# Designing an antibody Fv against barstar

The target is the RNase (barnase) inhibitor barstar, from Micrococcaceae.

Target sequence: MRFVEARDVEAEIEAQCDEAQESGKLPLPVYPEPTKDDLMRAFARRLSFPSYFGRNLDAFADAMRDFTYAMTGPSTIILGEHEDMQGTDTMAAVEEILAETEDQASSVFPLEVVVVRAPRA

Starting Fv, numbered sequentially along each chain: VH: EVQLLESGGGLVQPGGSLRLSCAASGFTFSYQYMSWVRQAPGKGLEWVSTIIGGGGFTYYADSVQGRFTISRDNSKNTLYLQMNSLRAEDTAVYYCAKDLQKLYGRDFAYWGQGTLVTVSS VL: QSVLTQPPSASGTPGQRVTISCSGSSSDMERMYISWYQQLPGTAPKLLIYSNDERPSGVPDRFSGSKSGTSASLAISGLRSEDEADYYCQGDLVLDGPGVFGGGTKLTVL

A model of the two together, with the target as the first chain:
């Protein structure tokens, strides 16, 4: 899992999407508002989680595993880390789940995860 | 203001070819998923094709797969649909459509006026 | 191949609340995000609802969407004569490619 620092997180998300497209990967940008519920909703919308998805971390881990079985091509998740989420237990848990998902993904359709965040003030 | 303007429609014989164009303005074209949606006279809407911002991934309805090619020229802010092996059932008004948000492909908030394609002997 | 089913017609009188349904297979609807379009005669469609229940800027709050199980609904409260139009649902799946449109519902205001 790769981390990118940028002052303009939105602009960097767009640049990472362009890089993914250029390398033949499907870009999957996720840039949530700064709550756990908003983070879970953003992933659910982008990755088409089922409507019964419980918006909690255990459900997220399960949904991410199911996502890797449903992939139809190489993909890159680009997560914008909102500054109000930096250093939170929720963000750390999400990033750990994403790193595990990246490692467990099939070599036929590999998953890359990129986290974009602003530098520390 | 987002503007989409289709052109290139007309009368063509079965088995013929036609290329549609959509001139886009009022947004950063290279970041946007762009789509073609068609409507046969007196019938419902049918999604035809979608292309991502960089053009690396294209999606087609089963009814046009192998016959139609979506493409874009980001330097000209123009979307194309090359239609080959045309059939009578391809007769429709063809709309260029843009998603409400960047990088999504199918919440079509912006539509052109449409261009009529008639496939008839 | 996904299919979304709508009733071919619906009707109501001014001031009433009308609902239009959109249904599909449980496996498809489980993962779909539903949008709704209004098409007035001779015009391009207009987006009313996206992501099951969200309204774009400029769409009145008398239009609302919901999704439960294998069914989605568009509700129109305070029905007006200008609401007479065709209404389409659409499902959006990122991984399986672009979504599909329902067959459309002709709404008549009596």
């Amino acid at each position: 899992m790769r981390f990118v620092e940028a002052r303009d997180v939105e602009a960097e998300i767009e640049a990472q999407c362009d890089e993914a497209q250029e390398s033949g990967k499907l870009p999957l940008p996720v840039y949530p508002e700064p709550t756990k519920d908003d983070l879970m909703r953003a992933f659910a919308r982008r990755l088409s989680f089922p409507s019964y998805f419980g918006r909690n971390l255990d459900a997220f881990a399960d949904a991410m595993r199911d996502f890797t079985y449903a992939m139809t091509g190489p993909s890159t998740i680009i997560l914008g880390e909102h500054e109000d989420m930096q250093g939170t237990d929720t963000m750390a848990a999400v990033e750990e789940i994403l790193a595990e998902t990246e490692d467990q993904a099939s070599s036929v359709f590999p998953l890359e995860v990129v986290v974009v965040r602003a530098p520390r003030a | 203001e987002v503007q989409l303007l289709e052109s290139g429609g007309g009368l063509v014989q079965p088995g013929g070819s036609l290329r549609l164009s959509c001139a886009a303005s009022g947004f950063t074209f290279s970041y946007q998923y762009m789509s073609w949606v068609r409507q046969a006279p007196g019938k419902g809407l049918e999604w035809v094709s979608t292309i991502i911002g960089g053009g690396g991934f294209t999606y087609y309805a089963d009814s046009v797969q192998g016959r139609f090619t979506i493409s874009r020229d980001n330097s000209k802010n123009t979307l194309y649909l090359q239609m080959n092996s045309l059939r009578a059932e391809d007769t429709a008004v063809y709309y260029c459509a843009k998603d409400l948000q960047k990088l999504y492909g199918r919440d079509f908030a912006y539509w052109g006026q449409g261009t009529l394609v008639t496939v008839s002997s | 191949q996904s299919v979304l089913t709508q009733p071919p017609s619906a009707s109501g009188t001014p001031g009433q609340r009308v609902t239009i349904s959109c249904s599909g297979s449980s496996s498809d609807m489980e993962r779909m995000y539903i949008s709704w379009y209004q098409q007035l005669p001779g015009t391009a469609p207009k987006l009313l609802i996206y992501s099951n229940d969200e309204r774009p800027s400029g769409v009145p709050d008398r239009f609302s969407g919901s999704k439960s199980g294998t069914s989605a609904s568009l509700a129109i409260s305070g029905l007006r004569s200008e609401d007479e139009a065709d209404y389409y649902c659409q499902g959006d799946l990122v991984l399986d490619g672009p979504g599909v449109f329902g067959g459309g519902t002709k709404l008549t205001v009596l």

All structures and outcomes here are computed predictions, and none has been tested by experiment.

## Trial 1: Light-chain Tyr33 to Asp

Light-chain Tyr33, here changed to Asp, rests against target Ala44, Arg45 and Ser48 and hydrogen-bonds to the Ala44 backbone. The variant is predicted to bind worse than the starting design and is dropped. Its pose is uncertain, but Asp probably cannot replace the ring's surface or reach.

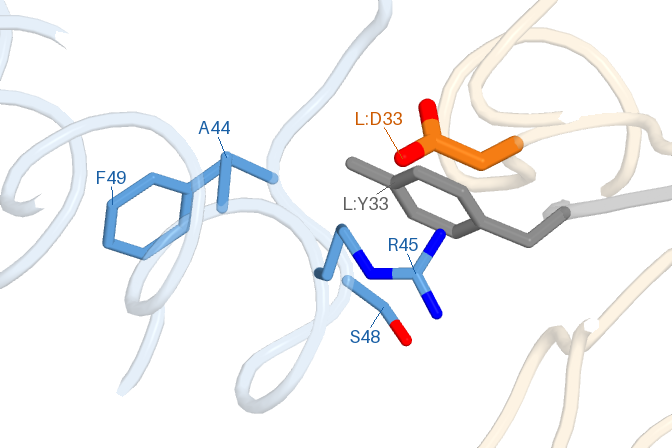
Light-chain Tyr33 to Asp near target Ala44, Arg45 and Ser48, with the old side chain gray, the new one orange and target residues blue. In every panel, a dashed line is a polar contact in that particular model; a bond that most other predictions lack is treated as absent in the text.

## Trial 2: Light-chain Glu30 to Phe

Phe replaces light-chain Glu30, which touches target Pro50 and hydrogen-bonds to Tyr52 and the Ser51 backbone. Predicted affinity is about the same, so the starting design stays. Phe still contacts Pro50 and Tyr52, but those hydrogen bonds disappear, as does that of light-chain Tyr33. Ring packing may compensate.

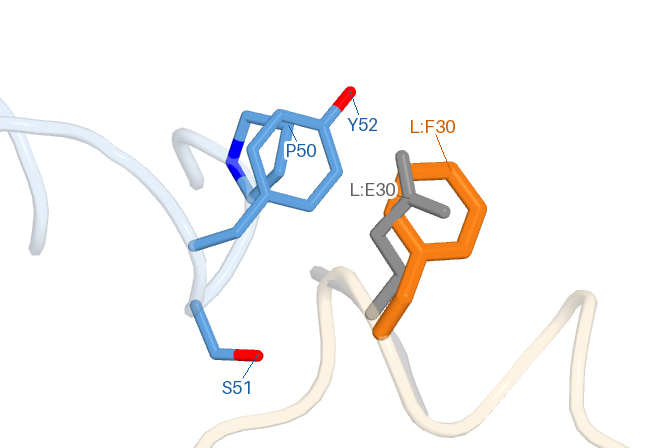
Light-chain Glu30 to Phe beside target Pro50, Ser51 and Tyr52.

## Trial 3: Heavy-chain Phe57 to Met

Heavy-chain Phe57, lying against target Gly24, Lys25 and Leu26, becomes Met. The mutation is predicted to be harmless but brings no gain and is not kept. The pose shifts: Met meets target Gln21 and Pro27, heavy-chain Tyr31 gains contacts, and light-chain Glu30 loses some. These changes may roughly cancel.

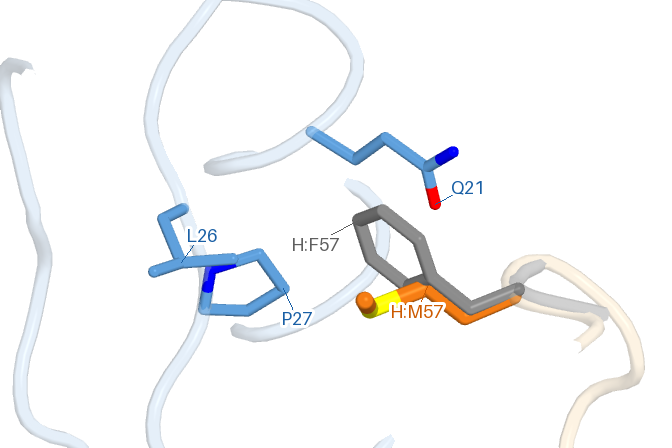
Heavy-chain Phe57 to Met near target Gln21, Leu26 and Pro27, with the old binder overlaid on the new pose.

## Trial 4: Heavy-chain Phe57 to Leu; light-chain Ser51 to Trp

Heavy-chain Phe57, on that same patch, becomes Leu, while light-chain Ser51, hydrogen-bonded to target Arg45, becomes Trp. The pair scores below the running best and is discarded. No reliable pose emerges. Bulky Trp might crowd Arg45, but this trial cannot separate the mutations.

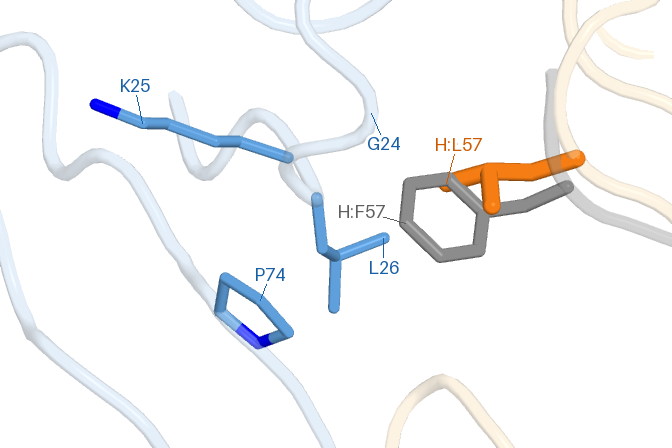
Heavy-chain Phe57 to Leu, overlaid on the earlier pose near target Gly24, Lys25 and Leu26.

## Trial 5: Heavy-chain Asp107 to Gln; light-chain Glu30 to Leu and Glu54 to Asn

These mutations neutralize heavy-chain Asp107 and light-chain Glu54, salt-bridged to target Arg45 and Arg41 respectively, and light-chain Glu30, beside target Tyr52. Predicted affinity decreases, and the acidic residues stay. The variant cannot be placed confidently, though leaving the arginines with fewer opposite charges is a plausible cause.

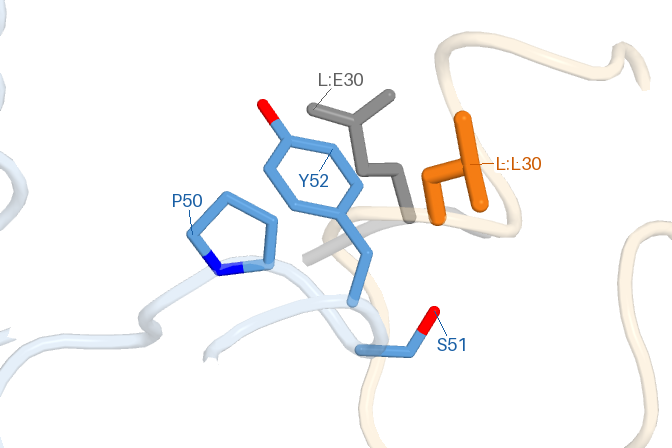
Light-chain Glu30 to Leu, overlaid on the earlier pose near target Pro50, Ser51 and Tyr52.

## Trial 6: Heavy-chain Arg106 to Pro

Pro replaces heavy-chain Arg106, which has no consistent target contact. The result is a predicted loss, so Arg remains. With no dependable pose, contacts offer no explanation. Proline's restricted backbone may distort the CDR-H3 loop.

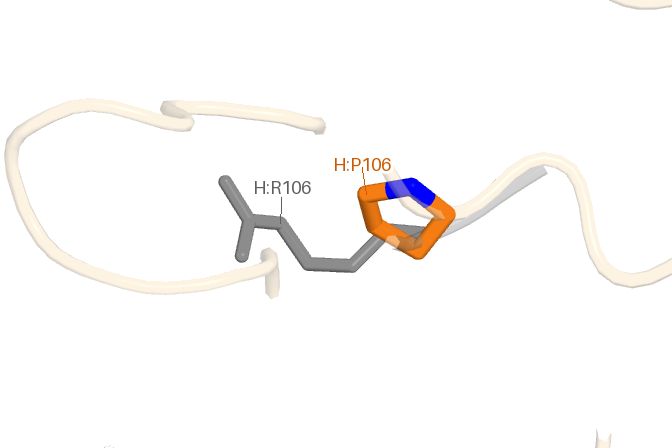
Heavy-chain Arg106 to Pro, overlaid on the earlier pose, with no target residue close enough to draw.

## Trial 7: Light-chain Arg31 to Asn and Leu93 to Tyr

Light-chain Arg31, against target Pro50, becomes Asn, and light-chain Leu93, grazing target Ser48, becomes Tyr. Together they are predicted to be harmful, and neither is kept. The new geometry is unclear, and either lost packing or added bulk could be responsible.

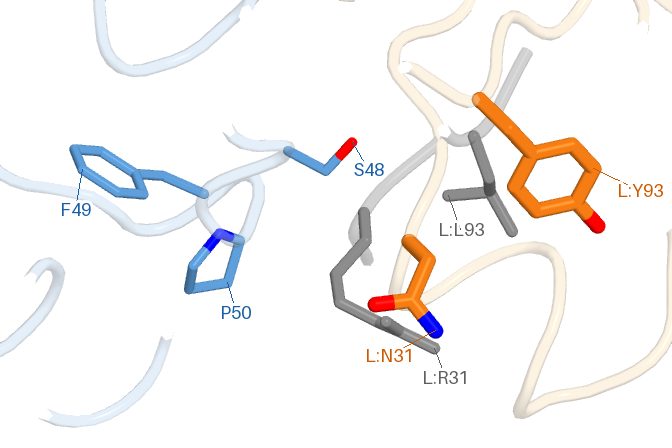
Light-chain Arg31 to Asn and Leu93 to Tyr near target Ser48, Phe49 and Pro50.

## Trial 8: Heavy-chain Tyr31 to Phe; light-chain Leu95 to Phe

Both positions become Phe. Heavy-chain Tyr31 contacts target Glu14, while light-chain Leu95 touches target Phe67 and Ala70 and makes a backbone hydrogen bond to Thr72. The variant is predicted to bind better and becomes the running best.

In a shifted pose, heavy-chain Phe31 meets target Glu10, and light-chain Phe95 nestles among target Leu26, Phe67, Ala70 and Met71. The larger ring probably fills this hydrophobic patch more fully, although either mutation could contribute.

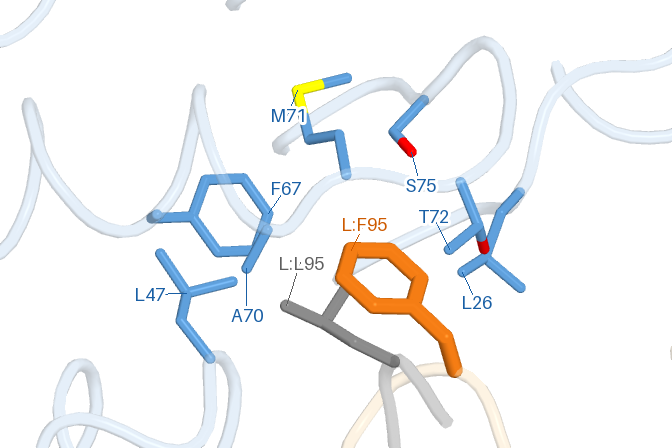
Light-chain Leu95 to Phe among target Leu26, Phe67, Ala70 and Met71.

## Trial 9: Heavy-chain Tyr59 to Trp and Leu103 to Phe

Both side chains grow. Heavy-chain Tyr59 only brushes target Leu26, while heavy-chain Leu103 touches target Tyr31 and makes a backbone hydrogen bond to Arg46. Predicted affinity increases, and both mutations carry forward.

Trp now packs against target Leu26, and Phe spans target Glu10, Ile13, Pro29 and Tyr31. Heavy-chain Ser30 and Ile52 also gain contacts. Burying more surface may explain the pair's advantage.

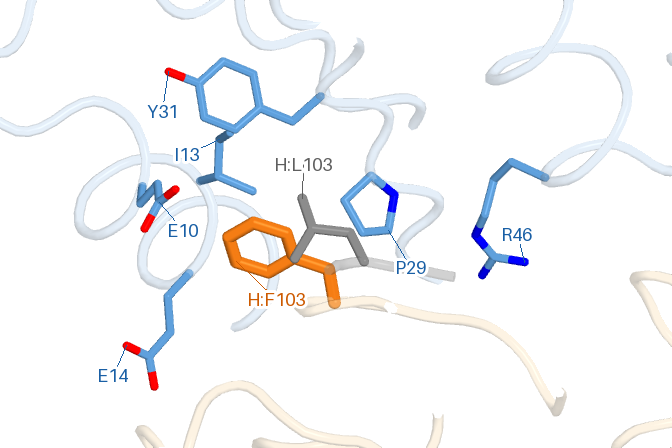
Heavy-chain Leu103 to Phe among target Glu10, Ile13, Pro29 and Tyr31.

## Trial 10: Heavy-chain Lys102 to Glu and Phe103 to Ile

Heavy-chain Lys102, salt-bridged to target Glu10, becomes Glu, and heavy-chain Phe103, in the patch just described, becomes Ile. The variant scores about level with the running best, which stands. Glu finds no steady partner, while Ile touches target Pro29 and makes a backbone hydrogen bond to Arg46. Neither the salt bridge nor the ring appears indispensable.

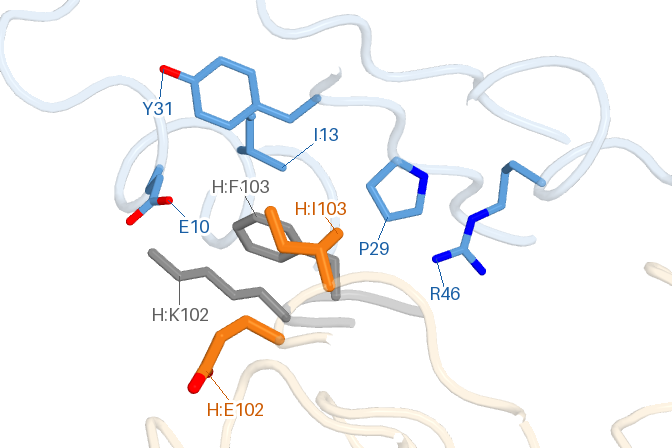
Heavy-chain Lys102 to Glu and Phe103 to Ile near target Glu10, Pro29 and Arg46.

## Trial 11: Light-chain Phe95 to Asp

Asp replaces light-chain Phe95 amid target Leu26, Phe67, Ala70 and Met71. This design is predicted to bind worse, so Phe stays. Asp touches only target Thr72, consistent with a small, charged group being poorly suited to the hydrophobic patch.

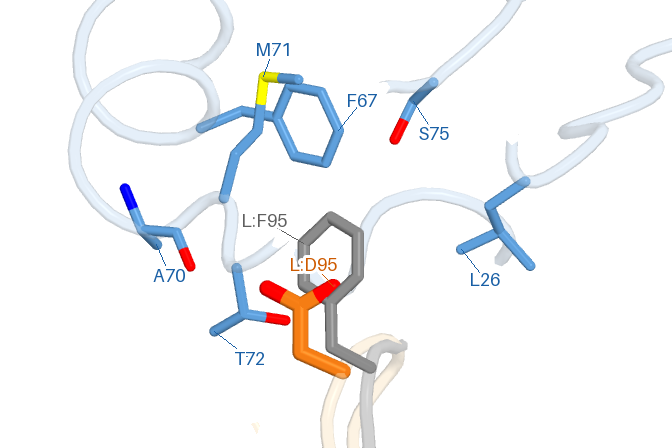
Light-chain Phe95 to Asp near target Leu26, Phe67, Ala70, Met71 and Thr72.

## Trial 12: Heavy-chain Asp107 to Glu; light-chain Val94 to Arg

Heavy-chain Asp107, paired with target Arg45, lengthens to Glu. Light-chain Val94, touching target Leu47 and Ser48 with a backbone hydrogen bond to the latter, becomes Arg. A predicted loss leaves the running best unchanged.

Glu keeps its salt bridge, but light-chain Asp92 loses its own to target Arg45. The new Arg trades valine's contacts for a hydrogen bond to the target Ala70 backbone. Either mutation could disturb the network around Arg45.

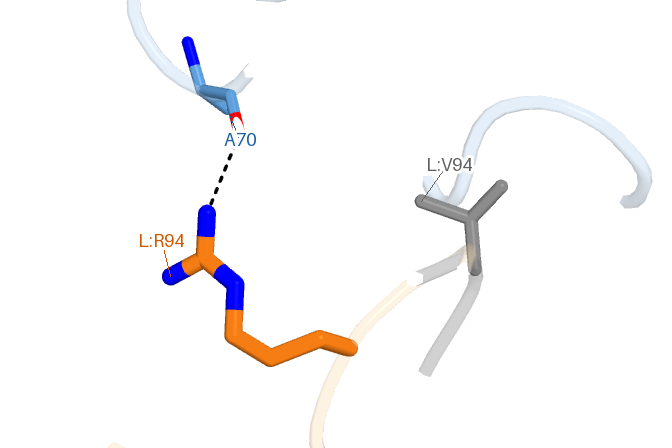
Light-chain Val94 to Arg near target Ala70, with the old binder overlaid on the new pose.

## Trial 13: Heavy-chain Phe31 to Tyr, Gln101 to Arg and Lys102 to Pro

Heavy-chain Phe31, against target Glu10 and Glu14, reverts to Tyr. Heavy-chain Gln101, without a steady partner, becomes Arg, and heavy-chain Lys102, paired with target Glu10, becomes Pro. The combination scores above the running best and replaces it.

Tyr adds a hydrogen bond to the target Ala11 backbone, Arg forms a salt bridge with target Asp38, and Pro makes no lasting contact. The new polar interactions may outweigh the lost bridge, but no single mutation can be credited.

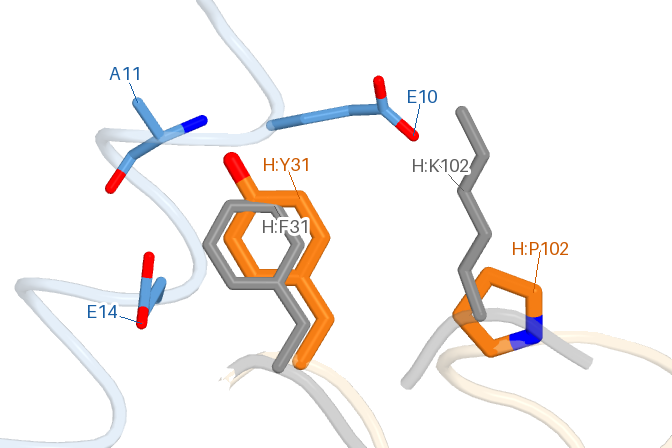
Heavy-chain Phe31 to Tyr and Lys102 to Pro near target Glu10, Ala11 and Glu14.

## Trial 14: Heavy-chain Gly54 to Tyr

Heavy-chain Gly54, whose backbone hydrogen-bonds to target Gln21, becomes Tyr. The mutation is predicted to be harmful and is set aside. Tyr rests on target Glu14, the Gln21 bond disappears, and heavy-chain Ile52 and Phe57 lose some packing. This loop may need glycine's small size or flexibility.

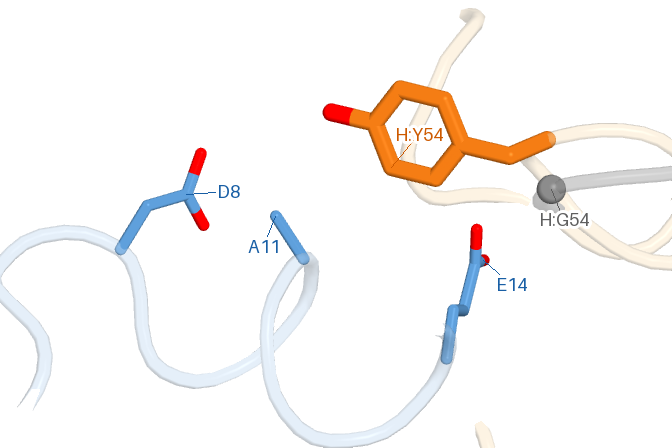
Heavy-chain Gly54 to Tyr near target Asp8, Ala11 and Glu14, with the old binder overlaid on the new pose.

## Trial 15: Heavy-chain Phe57 to Leu

Leu replaces heavy-chain Phe57, which now touches target Gln21, Lys25, Leu26 and Pro27. The outcome is a predicted gain, and Leu is kept.

Leu retains only Pro27. Heavy-chain Tyr31 and Phe103 gain contacts while heavy-chain Ile52, Gly54 and Trp59 lose some, so contacts do not clearly explain the result. It does cast suspicion on light-chain Ser51 to Trp in trial 4, although the background differs.

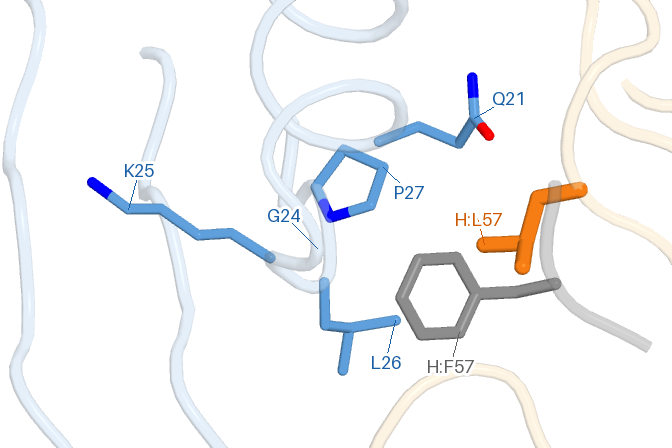
Heavy-chain Phe57 to Leu near target Gln21, Lys25, Leu26 and Pro27.

## The resulting design

The overall best comes from trial 15 and is predicted to bind far better than the start. It carries heavy-chain Phe57 to Leu, Tyr59 to Trp, Gln101 to Arg, Lys102 to Pro and Leu103 to Phe, plus light-chain Leu95 to Phe.

Final sequence: VH: EVQLLESGGGLVQPGGSLRLSCAASGFTFSYQYMSWVRQAPGKGLEWVSTIIGGGGLTWYADSVQGRFTISRDNSKNTLYLQMNSLRAEDTAVYYCAKDLRPFYGRDFAYWGQGTLVTVSS VL: QSVLTQPPSASGTPGQRVTISCSGSSSDMERMYISWYQQLPGTAPKLLIYSNDERPSGVPDRFSGSKSGTSASLAISGLRSEDEADYYCQGDLVFDGPGVFGGGTKLTVL

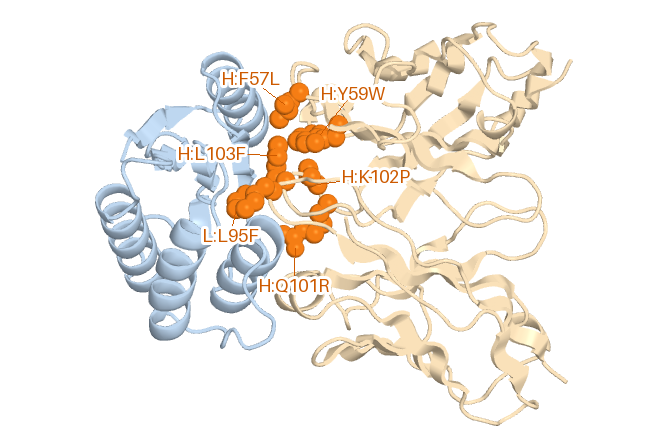
The final complex, with the target pale blue, the binder pale orange and side chains that differ from the start as orange spheres.

## What this target wants from a binder

The predictions favor acidic partners for the target's helical arginines: heavy-chain Asp107 and light-chain Asp92 for Arg45, light-chain Glu54 for Arg41, and light-chain Asp96 for Arg46. Light-chain Tyr33 and heavy-chain Tyr104 supply aromatic packing around Arg45, and the small light-chain Ser51 adds a hydrogen bond.

They also favor a large hydrophobic residue at light-chain position 95, facing target Phe67 and Met71. On the heavy chain, they support hydrophobic residues at 57 and 103, with Leu preferred to Phe at 57 in the final background. Heavy-chain Tyr31, Trp59, Arg101 and Pro102 are supported only as parts of combinations.

The predictions argue against Asp at light-chain positions 33 and 95, Tyr at heavy-chain 54, and Pro at heavy-chain 106. More tentatively, they favor leaving the acidic network around target Arg41 and Arg45 charged and uncrowded.